The starting design was a 64-residue helical minibinder, set against a fasciclin from Halieaceae (the target sequence may be a single domain of that protein).

Target: MKNKLSIAIASAALAVGLSTGAQAASFSECTSTNLANFDGTIVDAAVATPALSTLVDAVTAAGLGDALATTDNITVYAPTNDAFAALPAPLLDAALADTELLTGILTYHVSTGHQDPRKFAGSVAVARDTLQGQNVYFTRSGGEARVNNAVVTCEGVRASNGIVWVIDSVLLPNL

Starting binder: DFKEIFEEAYEMMKEFIEENFPEYAPDFEKVFEELEKGMENLDPREVLIFMMRMWQELKRAARR

Predicted starting complex, target first:
Amino acid sequence: MKNKLSIAIASAALAVGLSTGAQAASFSECTSTNLANFDGTIVDAAVATPALSTLVDAVTAAGLGDALATTDNITVYAPTNDAFAALPAPLLDAALADTELLTGILTYHVSTGHQDPRKFAGSVAVARDTLQGQNVYFTRSGGEARVNNAVVTCEGVRASNGIVWVIDSVLLPNL
Amino acid sequence: DFKEIFEEAYEMMKEFIEENFPEYAPDFEKVFEELEKGMENLDPREVLIFMMRMWQELKRAARR
């Protein structure tokens, strides 16, 4: 059963993946970009950023706001509102209504320690732990730093209790 | 209630596949039929995640 599903998905991905074009931004320019400083916690930074309002709502719904504001030395991979909107609405709504599933998804976006996916991205994937328990992988593809398949913005945000990296798609753990 | 969520998401994906990947539409139809047949033996959360991941790959592939 899983083989039929994998074959169909792989066929579609292969047919289109060969047509991807060149990336505009230089990777070396990206890795040379300094962190922006924010006076406040990671949660304060997210609340202050309109493009992250869906993430803030999800964190609030899961009851994780206090944990993310008070846990020291973490890295958050923060999906934009567009990243959430790219998911099928019925599936996103179901995930947001299931606190156990939502907590798993959200904690998959958090690593312990100071992580910089731009500096560890290369031709070989670099694994990093998450609070959910499964790894995320830093790679470089198409001239861009990635966490799994999500493109990472070049300018990370240093907050009082950690670092935020904005990403262009939602990270989904395996279940 | 999960069946309704699955069917609604499936219709969205079917529409997108027919518009963007018509040559693969029959293959994806078979995938969804097999998933539906096996659904009572699968964790609804696992199916939901699988469908979200498949959608992300389809959307990425369609951007060109």
């Amino acid at each position: 059963m899983k083989n039929k599903l994998s074959i169909a998905i792989a066929s579609a991905a292969l047919a289109v993946g060969l047509s991807t074009g060149a990336q505009a931004a230089s990777f070396s320019e990206c890795t040379s970009t300094n962190l922006a400083n924010f006076d406040g916690t990671i949660v304060d930074a997210a609340v202050a950023t309109p493009a992250l309002s869906t993430l803030v709502d999800a964190v609030t719904a899961a009851g994780l706001g206090d944990a993310l504001a008070t846990t020291d030395n973490i890295t958050v991979y923060a999906p934009t509102n567009d990243a959430f909107a790219a998911l099928p609405a019925p599936l996103l709504d179901a995930a947001l209504a299931d606190t156990e599933l939502l907590t798993g998804i959200l904690t998959y976006h958090v690593s312990t320690g100071h992580q910089d996916p731009r500096k560890f991205a290369g031709s070989v994937a670099v694994a990093r732990d998450t609070l959910q328990g499964q790894n995320v992988y830093f790679t470089r593809s198409g001239g861009e730093a990635r966490v799994n398949n999500a493109v990472v913005t070049c300018e990370g945000v240093r907050a009082s209790n950690g670092i935020v990296w904005v990403i262009d798609s939602v990270l989904l753990p395996n279940l | 209630d999960f069946k309704e969520i699955f069917e609604e998401a499936y219709e969205m994906m079917k529409e997108f596949i027919e518009e963007n990947f018509p040559e693969y539409a029959p293959d994806f139809e078979k995938v969804f039929e097999e998933l539906e047949k096996g659904m009572e033996n699968l964790d609804p959360r696992e199916v939901l995640i699988f469908m979200m991941r498949m959608w992300q790959e389809l959307k990425r592939a369609a951007r060109r």

All structures and outcomes here were computational predictions, with no experimental confirmation.

The binder met the target through helices 1 and 3. Helix 1 lay across the target's Pro88, Pro90, Leu91 and Ala94. From helix 3, Leu48, Ile49 and Met52 covered a hydrophobic patch including target Leu87, Leu91, Leu101 and Leu172. Around them, binder Arg45 formed salt bridges with target Asp98 and Glu100, while binder Arg53, Trp55 and Gln56 hydrogen-bonded to the target's backbone. Each design was made from, and compared with, the best so far, called the reference.

## Design 1: A61M

A61M was worth a look, because it left predicted binding about where it was. Neither alanine nor methionine at this helix 3 position kept steady contact with the target, so the longer side chain apparently had nothing to grip. The starting design remained the reference.

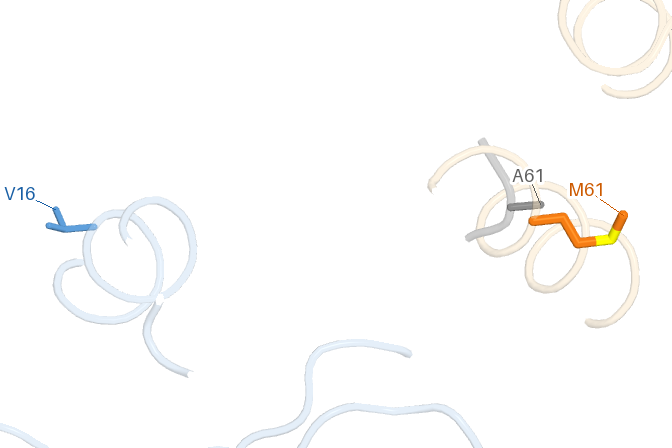
A61M with target Val16, showing the old side chain in gray, the new one in orange and the target in blue. Throughout, dashed lines are the polar contacts of just the one model drawn; the text follows the consensus of the predictions, so the two can differ.

## Design 2: Q56R

Once Q56R was in the sequence, predicted affinity was far lower. Binder Gln56 had rested against target Leu87 while hydrogen-bonding to the Val170 backbone. Arginine kept that bond but traded Leu87 for Leu172, and binder Ile49 and Arg53 picked up contacts. These shifts hardly explained so large a loss; a long, charged side chain may have fitted poorly at this hydrophobic edge.

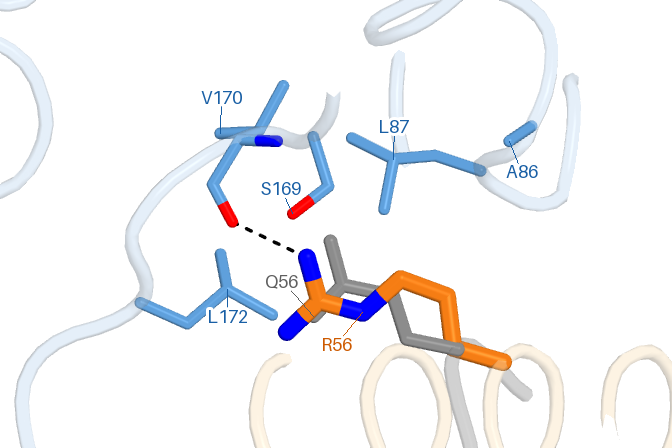
Q56R with target Leu87, Val170 and Leu172.

## Design 3: R45Q+R53M+E57A

Against the target, the R45Q+R53M+E57A variant was predicted to perform worse than the reference. Binder Gln45 hydrogen-bonded to target Asp98, but the salt bridges were gone. Binder Met53 lay against target Leu172 and Asn174 without arginine's hydrogen bonds, and E57A removed a glancing contact with target Asn149. The lost polar interactions were the likely cost, though no single change could be blamed.

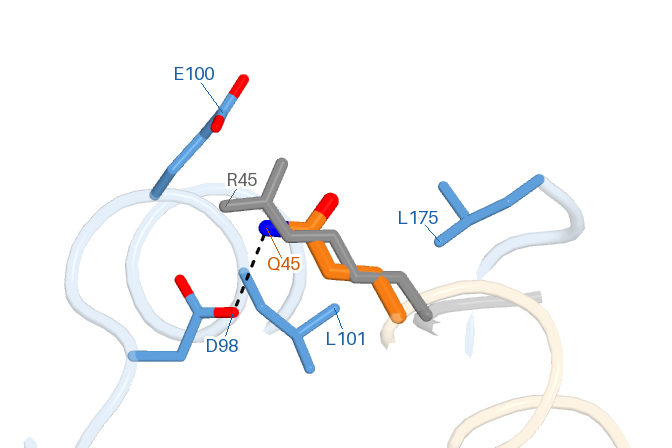
R45Q with target Asp98, Glu100 and Leu101.

## Design 4: R60Y

R60Y versus the reference came out equivalent in predicted binding. Near the end of helix 3, Arg60 had only grazed target Asn149, whereas tyrosine settled against it. Laying a ring on this polar loop residue seemed to add little.

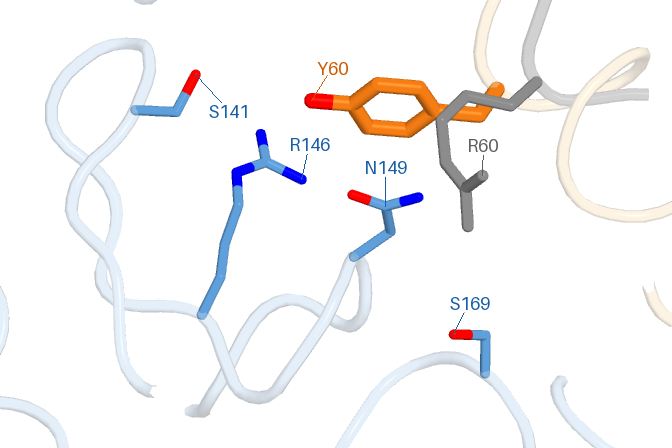
R60Y with target Arg146, Asn149 and Ser169.

## Design 5: E46K+R53K

E46K+R53K deserved a look, because it improved predicted binding. Binder Glu46 had scarcely reached Leu175, the last residue of the target chain, and Lys46 now packed against it, perhaps also suiting the terminal carboxylate better. Binder Lys53 preserved the hydrogen bonds to target Asn174 and the Leu172 backbone. Elsewhere, binder Phe6 met target Leu91, and binder Met52 reached target Leu92. The changes could not be credited separately, and both entered the new reference.

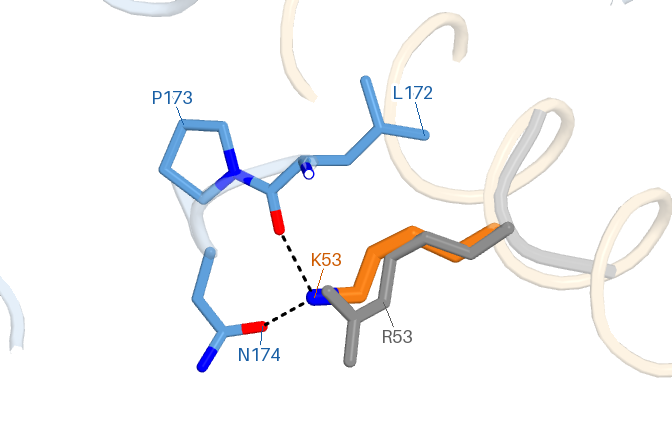
R53K with target Leu172, Pro173 and Asn174.

## Design 6: R45L+M51R

With R45L+M51R in place, predicted affinity fell sharply. The binder could no longer be placed reliably, leaving no new contacts to read. Leucine could not have replaced the salt bridges to target Asp98 and Glu100, and arginine put a charge where binder Met51 had brushed target Leu91. Either might have done the damage.

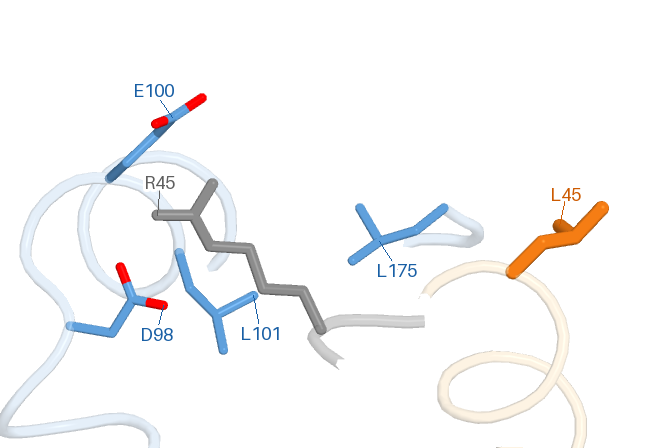
R45L, with the variant laid onto the reference pose, beside target Asp98, Glu100 and Leu101.

## Design 7: K53L+R60H

The K53L+R60H variant fared worse than the reference in the prediction. Binder Leu53 still touched target Leu172 but had no side-chain donor for its backbone or for Asn174. Binder His60 left target Asn149 and only skimmed Arg146. The new Phe6 and Met52 contacts that the binder had gained in design 5 also disappeared. Losing the hydrogen bonds plausibly contributed.

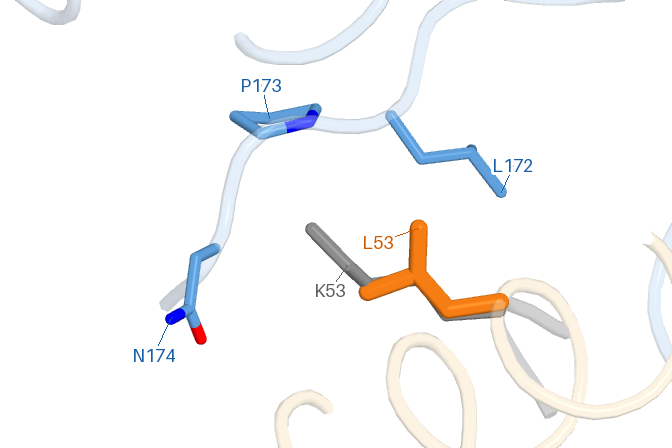
K53L with target Leu172, Pro173 and Asn174.

## Design 8: E8I+R45K+K53L

Set beside the reference, E8I+R45K+K53L was computed to bind more weakly. Binder Ile8 rested on target Pro90 as glutamate had, and binder Lys45 retained the salt bridges to target Asp98 and Glu100. Binder Leu53 again lacked lysine's hydrogen bonds, and Met52 slipped off target Leu92. That made K53L the leading suspect, although it was not tested alone.

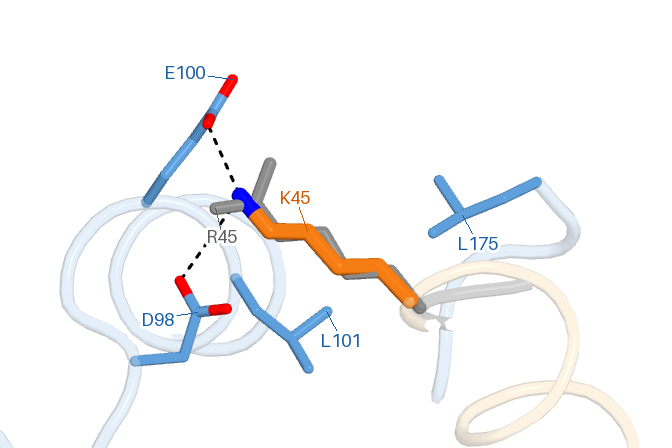
R45K with target Asp98, Glu100 and Leu101.

## Design 9: K46R+L48D+I49V

K46R+L48D+I49V merited a look, because it hardly moved predicted binding. On helix 3, Asp48 kept target Leu91 but lost Ala94 and Leu101, while binder Val49 kept target Leu175 but lost Leu101 and Ile105. Binder Arg46 added a hydrogen bond to the target's Leu175 backbone, which may have offset the thinner packing. Design 5 remained the reference.

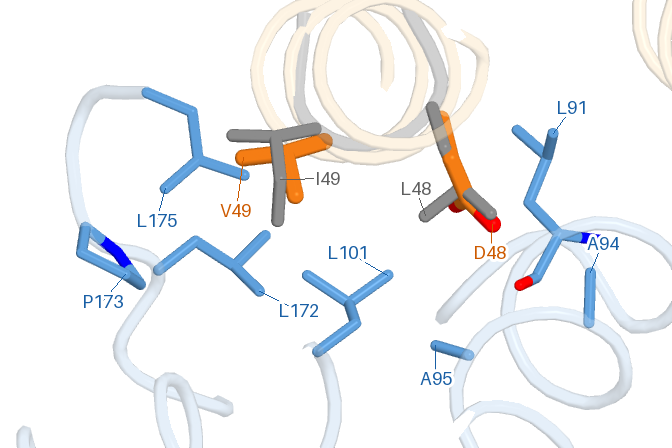
I49V and L48D with target Leu91, Ala94, Leu101 and Leu175.

## Design 10: I5L+K46Y+L48W

Once I5L+K46Y+L48W was introduced, expected affinity was much lower, and no trustworthy binding arrangement emerged. Binder Ile5 had lain on target Pro90 and Ala94, binder Lys46 on target Leu175, and binder Leu48 among target Leu91, Ala94 and Leu101. The aromatic rings may have crowded the interface, but there were no contacts to confirm this.

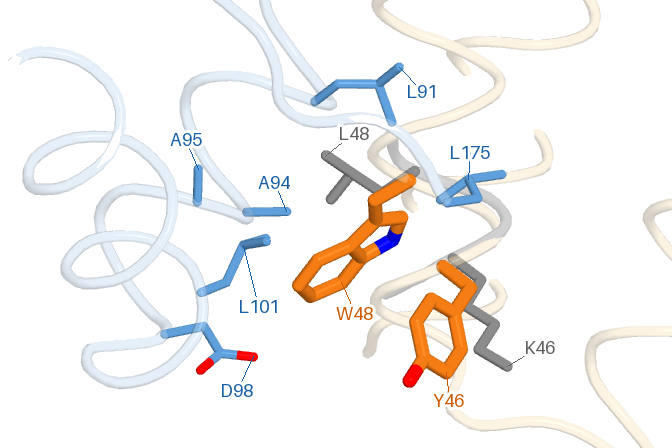
L48W and K46Y with target Leu91, Ala94, Leu101 and Leu175.

## Design 11: M52A+K53L

Against the target, M52A+K53L was predicted to perform far worse than the reference. Binder Met52 had nestled among target Leu87, Leu91, Leu92 and Leu172, a patch that alanine could hardly reach. Binder Leu53 again forfeited the hydrogen bonds, and Leu48 came away from target Ala94 and Leu101. The pair probably hollowed out the hydrophobic centre while loosening its polar edge.

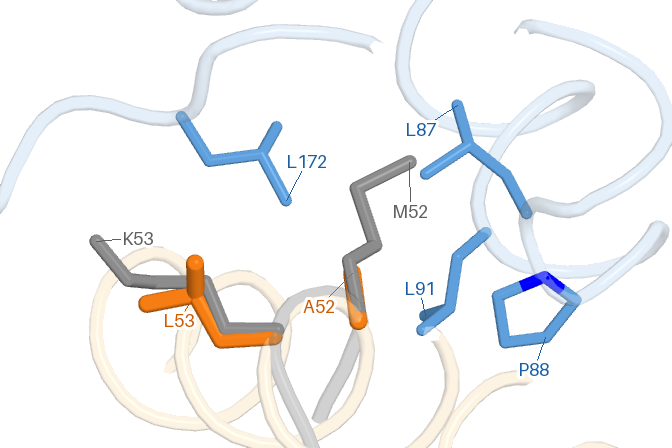
M52A and K53L, with the old binder laid onto the new pose, beside target Leu87, Pro88, Leu91 and Leu172.

## Design 12: K46V+M52W+K53Q

K46V+M52W+K53Q versus the reference was much weaker in modelled binding. Binder Val46 stayed on target Leu175, and binder Gln53 lost lysine's hydrogen bonds. Binder Trp52 reached target Ala95, Ile105 and Val170 but left Leu91 and Leu92. Binder Phe6 and Leu48 also came off target Leu91, and binder Arg60 approached the like-charged target Arg146. The bulky indole may have forced a poorer seating.

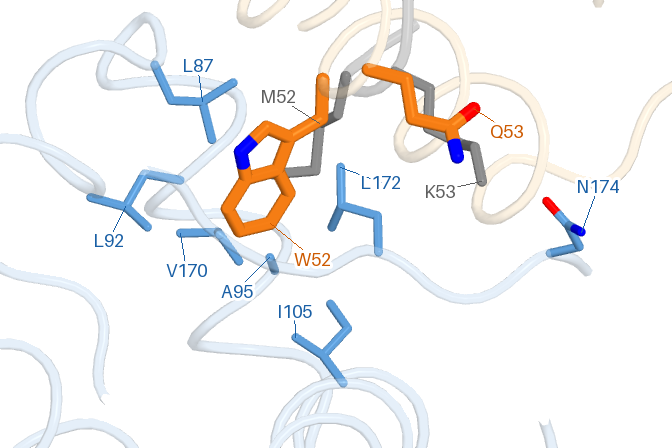
M52W and K53Q with target Leu87, Leu92, Ile105, Leu172 and Asn174.

## Design 13: W55H

W55H was worth examining, because it improved predicted binding. On helix 3, histidine kept target Pro88 but gave up tryptophan's contact with Leu87 and its hydrogen bond to the Ala86 backbone. Binder Met13 gained target Pro88 and binder Lys59 gained target Ala86, while some packing elsewhere was lost. The contacts offered no clear explanation, though the smaller ring may have let its neighbours settle. This became the reference.

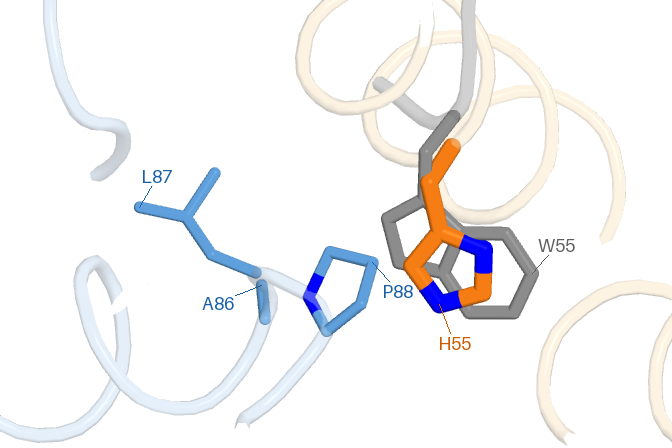
W55H with target Ala86, Leu87 and Pro88.

## Design 14: F28L+K37E+V47I

With F28L+K37E+V47I in the sequence, predicted affinity was essentially unchanged. Positions 28 and 37 on helix 2 and 47 on helix 3 made no lasting target contact before or after, which probably explained the indifference. Binder Leu48 regained target Ala94, but the changes were not kept.

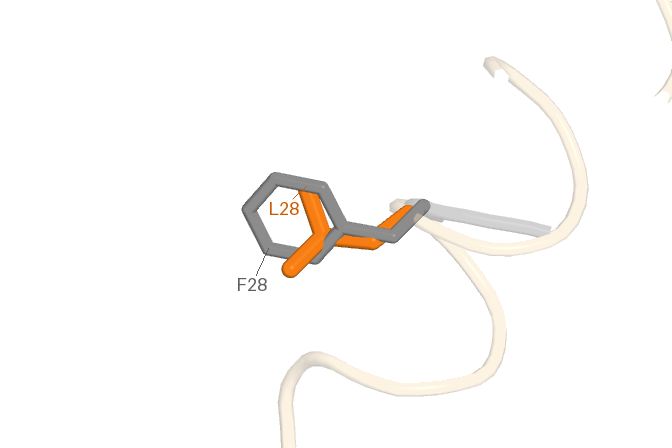
F28L, with no target residue near enough to draw.

## Design 15: E8A+R45P+I49Y

The E8A+R45P+I49Y variant was predicted to do far worse than the reference. Binder Ala8 still met target Pro90, and binder Tyr49 kept isoleucine's partners while adding a hydrogen bond to the target's Pro173 backbone. Binder Pro45, however, lost hold of the target, salt bridges included, and its neighbours Lys46 and Leu48 lost packing. Proline, which can also distort a helix, was the likeliest cause, though it was not isolated.

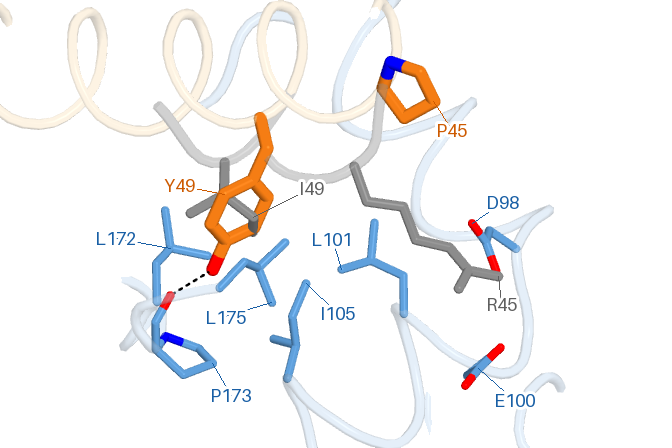
I49Y and R45P with target Asp98, Glu100, Leu101 and Pro173.

## Design 16: M12I+K59R+R64Q

Compared with the reference, M12I+K59R+R64Q was stronger in predicted binding. On helix 1, Ile12 covered target Pro88 and Pro90, where methionine in the reference reached only Pro90. Binder Arg59 stayed on target Ala86, and the binder's terminal position 64 remained free. Binder Phe6 and Leu48 regained target Leu91 and Ala94, respectively. A snugger fit against the proline rings was a plausible but unproven reason, and all three changes were carried forward.

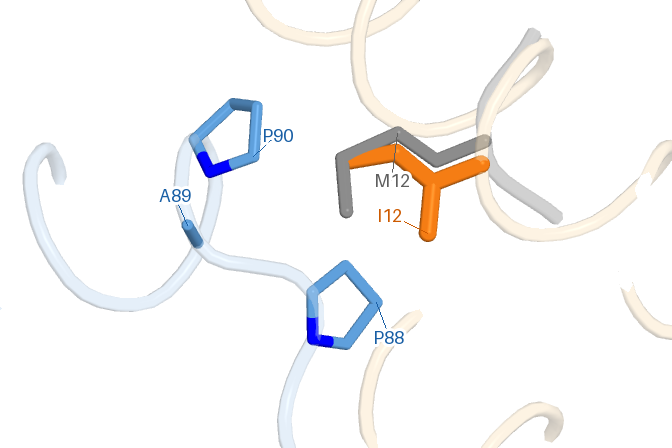
M12I with target Pro88, Ala89 and Pro90.

## Design 17: E8R

E8R was worth a look, because reversing the charge left predicted binding about the same. Arginine on helix 1 leaned on target Pro90 just as glutamate had, suggesting that this contact depended little on charge. The change was not kept.

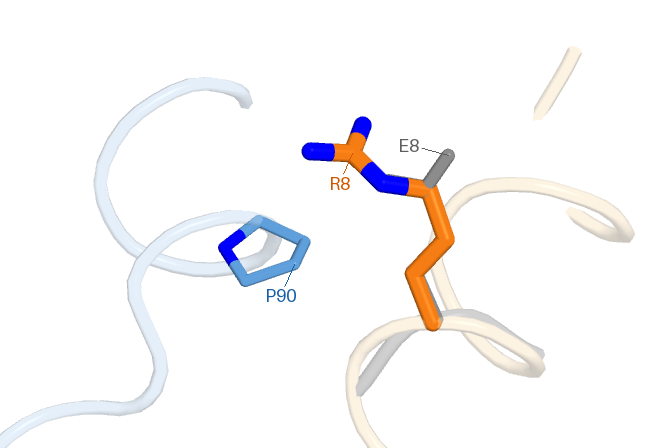
E8R with target Pro90.

## The final design

Design 16 was the best overall, and was predicted to bind far better than the start. It carried M12I+E46K+R53K+W55H+K59R+R64Q.

Final binder: DFKEIFEEAYEIMKEFIEENFPEYAPDFEKVFEELEKGMENLDPRKVLIFMMKMHQELRRAARQ

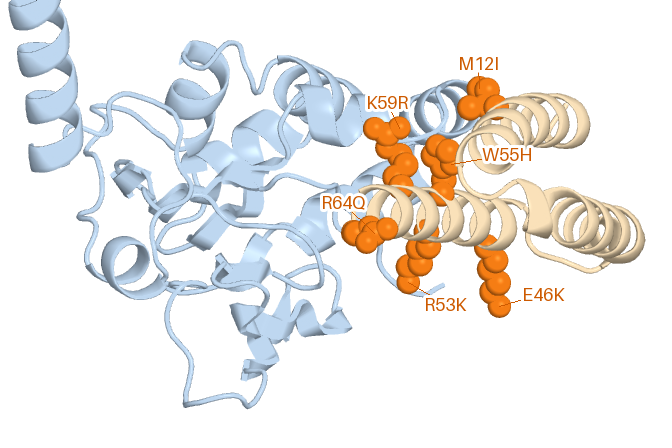
The final complex, with the target in pale blue, the binder in pale orange and side chains that differ from the start as orange spheres.

## What the target wants from a binder

The predictions favored a hydrophobic centre with polar anchors at its edges. Methionine at binder position 52 appeared to suit the target's leucine patch, since designs containing alanine or tryptophan there fared far worse. The favored anchors were a positive charge at 45 facing target Asp98 and Glu100, lysine or arginine at 53 donating hydrogen bonds to target Leu172 and Asn174, and glutamine at 56 against target Leu87 and Val170. The evidence for 45, 52 and 53 came entirely from combined changes.

Along the target's Pro88 and Pro90, the predictions favored histidine over tryptophan at binder position 55 and, as part of a combination, isoleucine at 12. Lysine at 46, facing target Leu175, likewise belonged to a favorable pair. Binder positions 48 and 49 tolerated reduced packing alongside Arg46, while single changes at 8, 60 and 61 made little difference.

On these predictions, the things to avoid were arginine at binder position 56 and, less certainly, losing the charge at 45, losing the hydrogen bonds at 53, sharply resizing 52, or placing large aromatics at 46 and 48 together.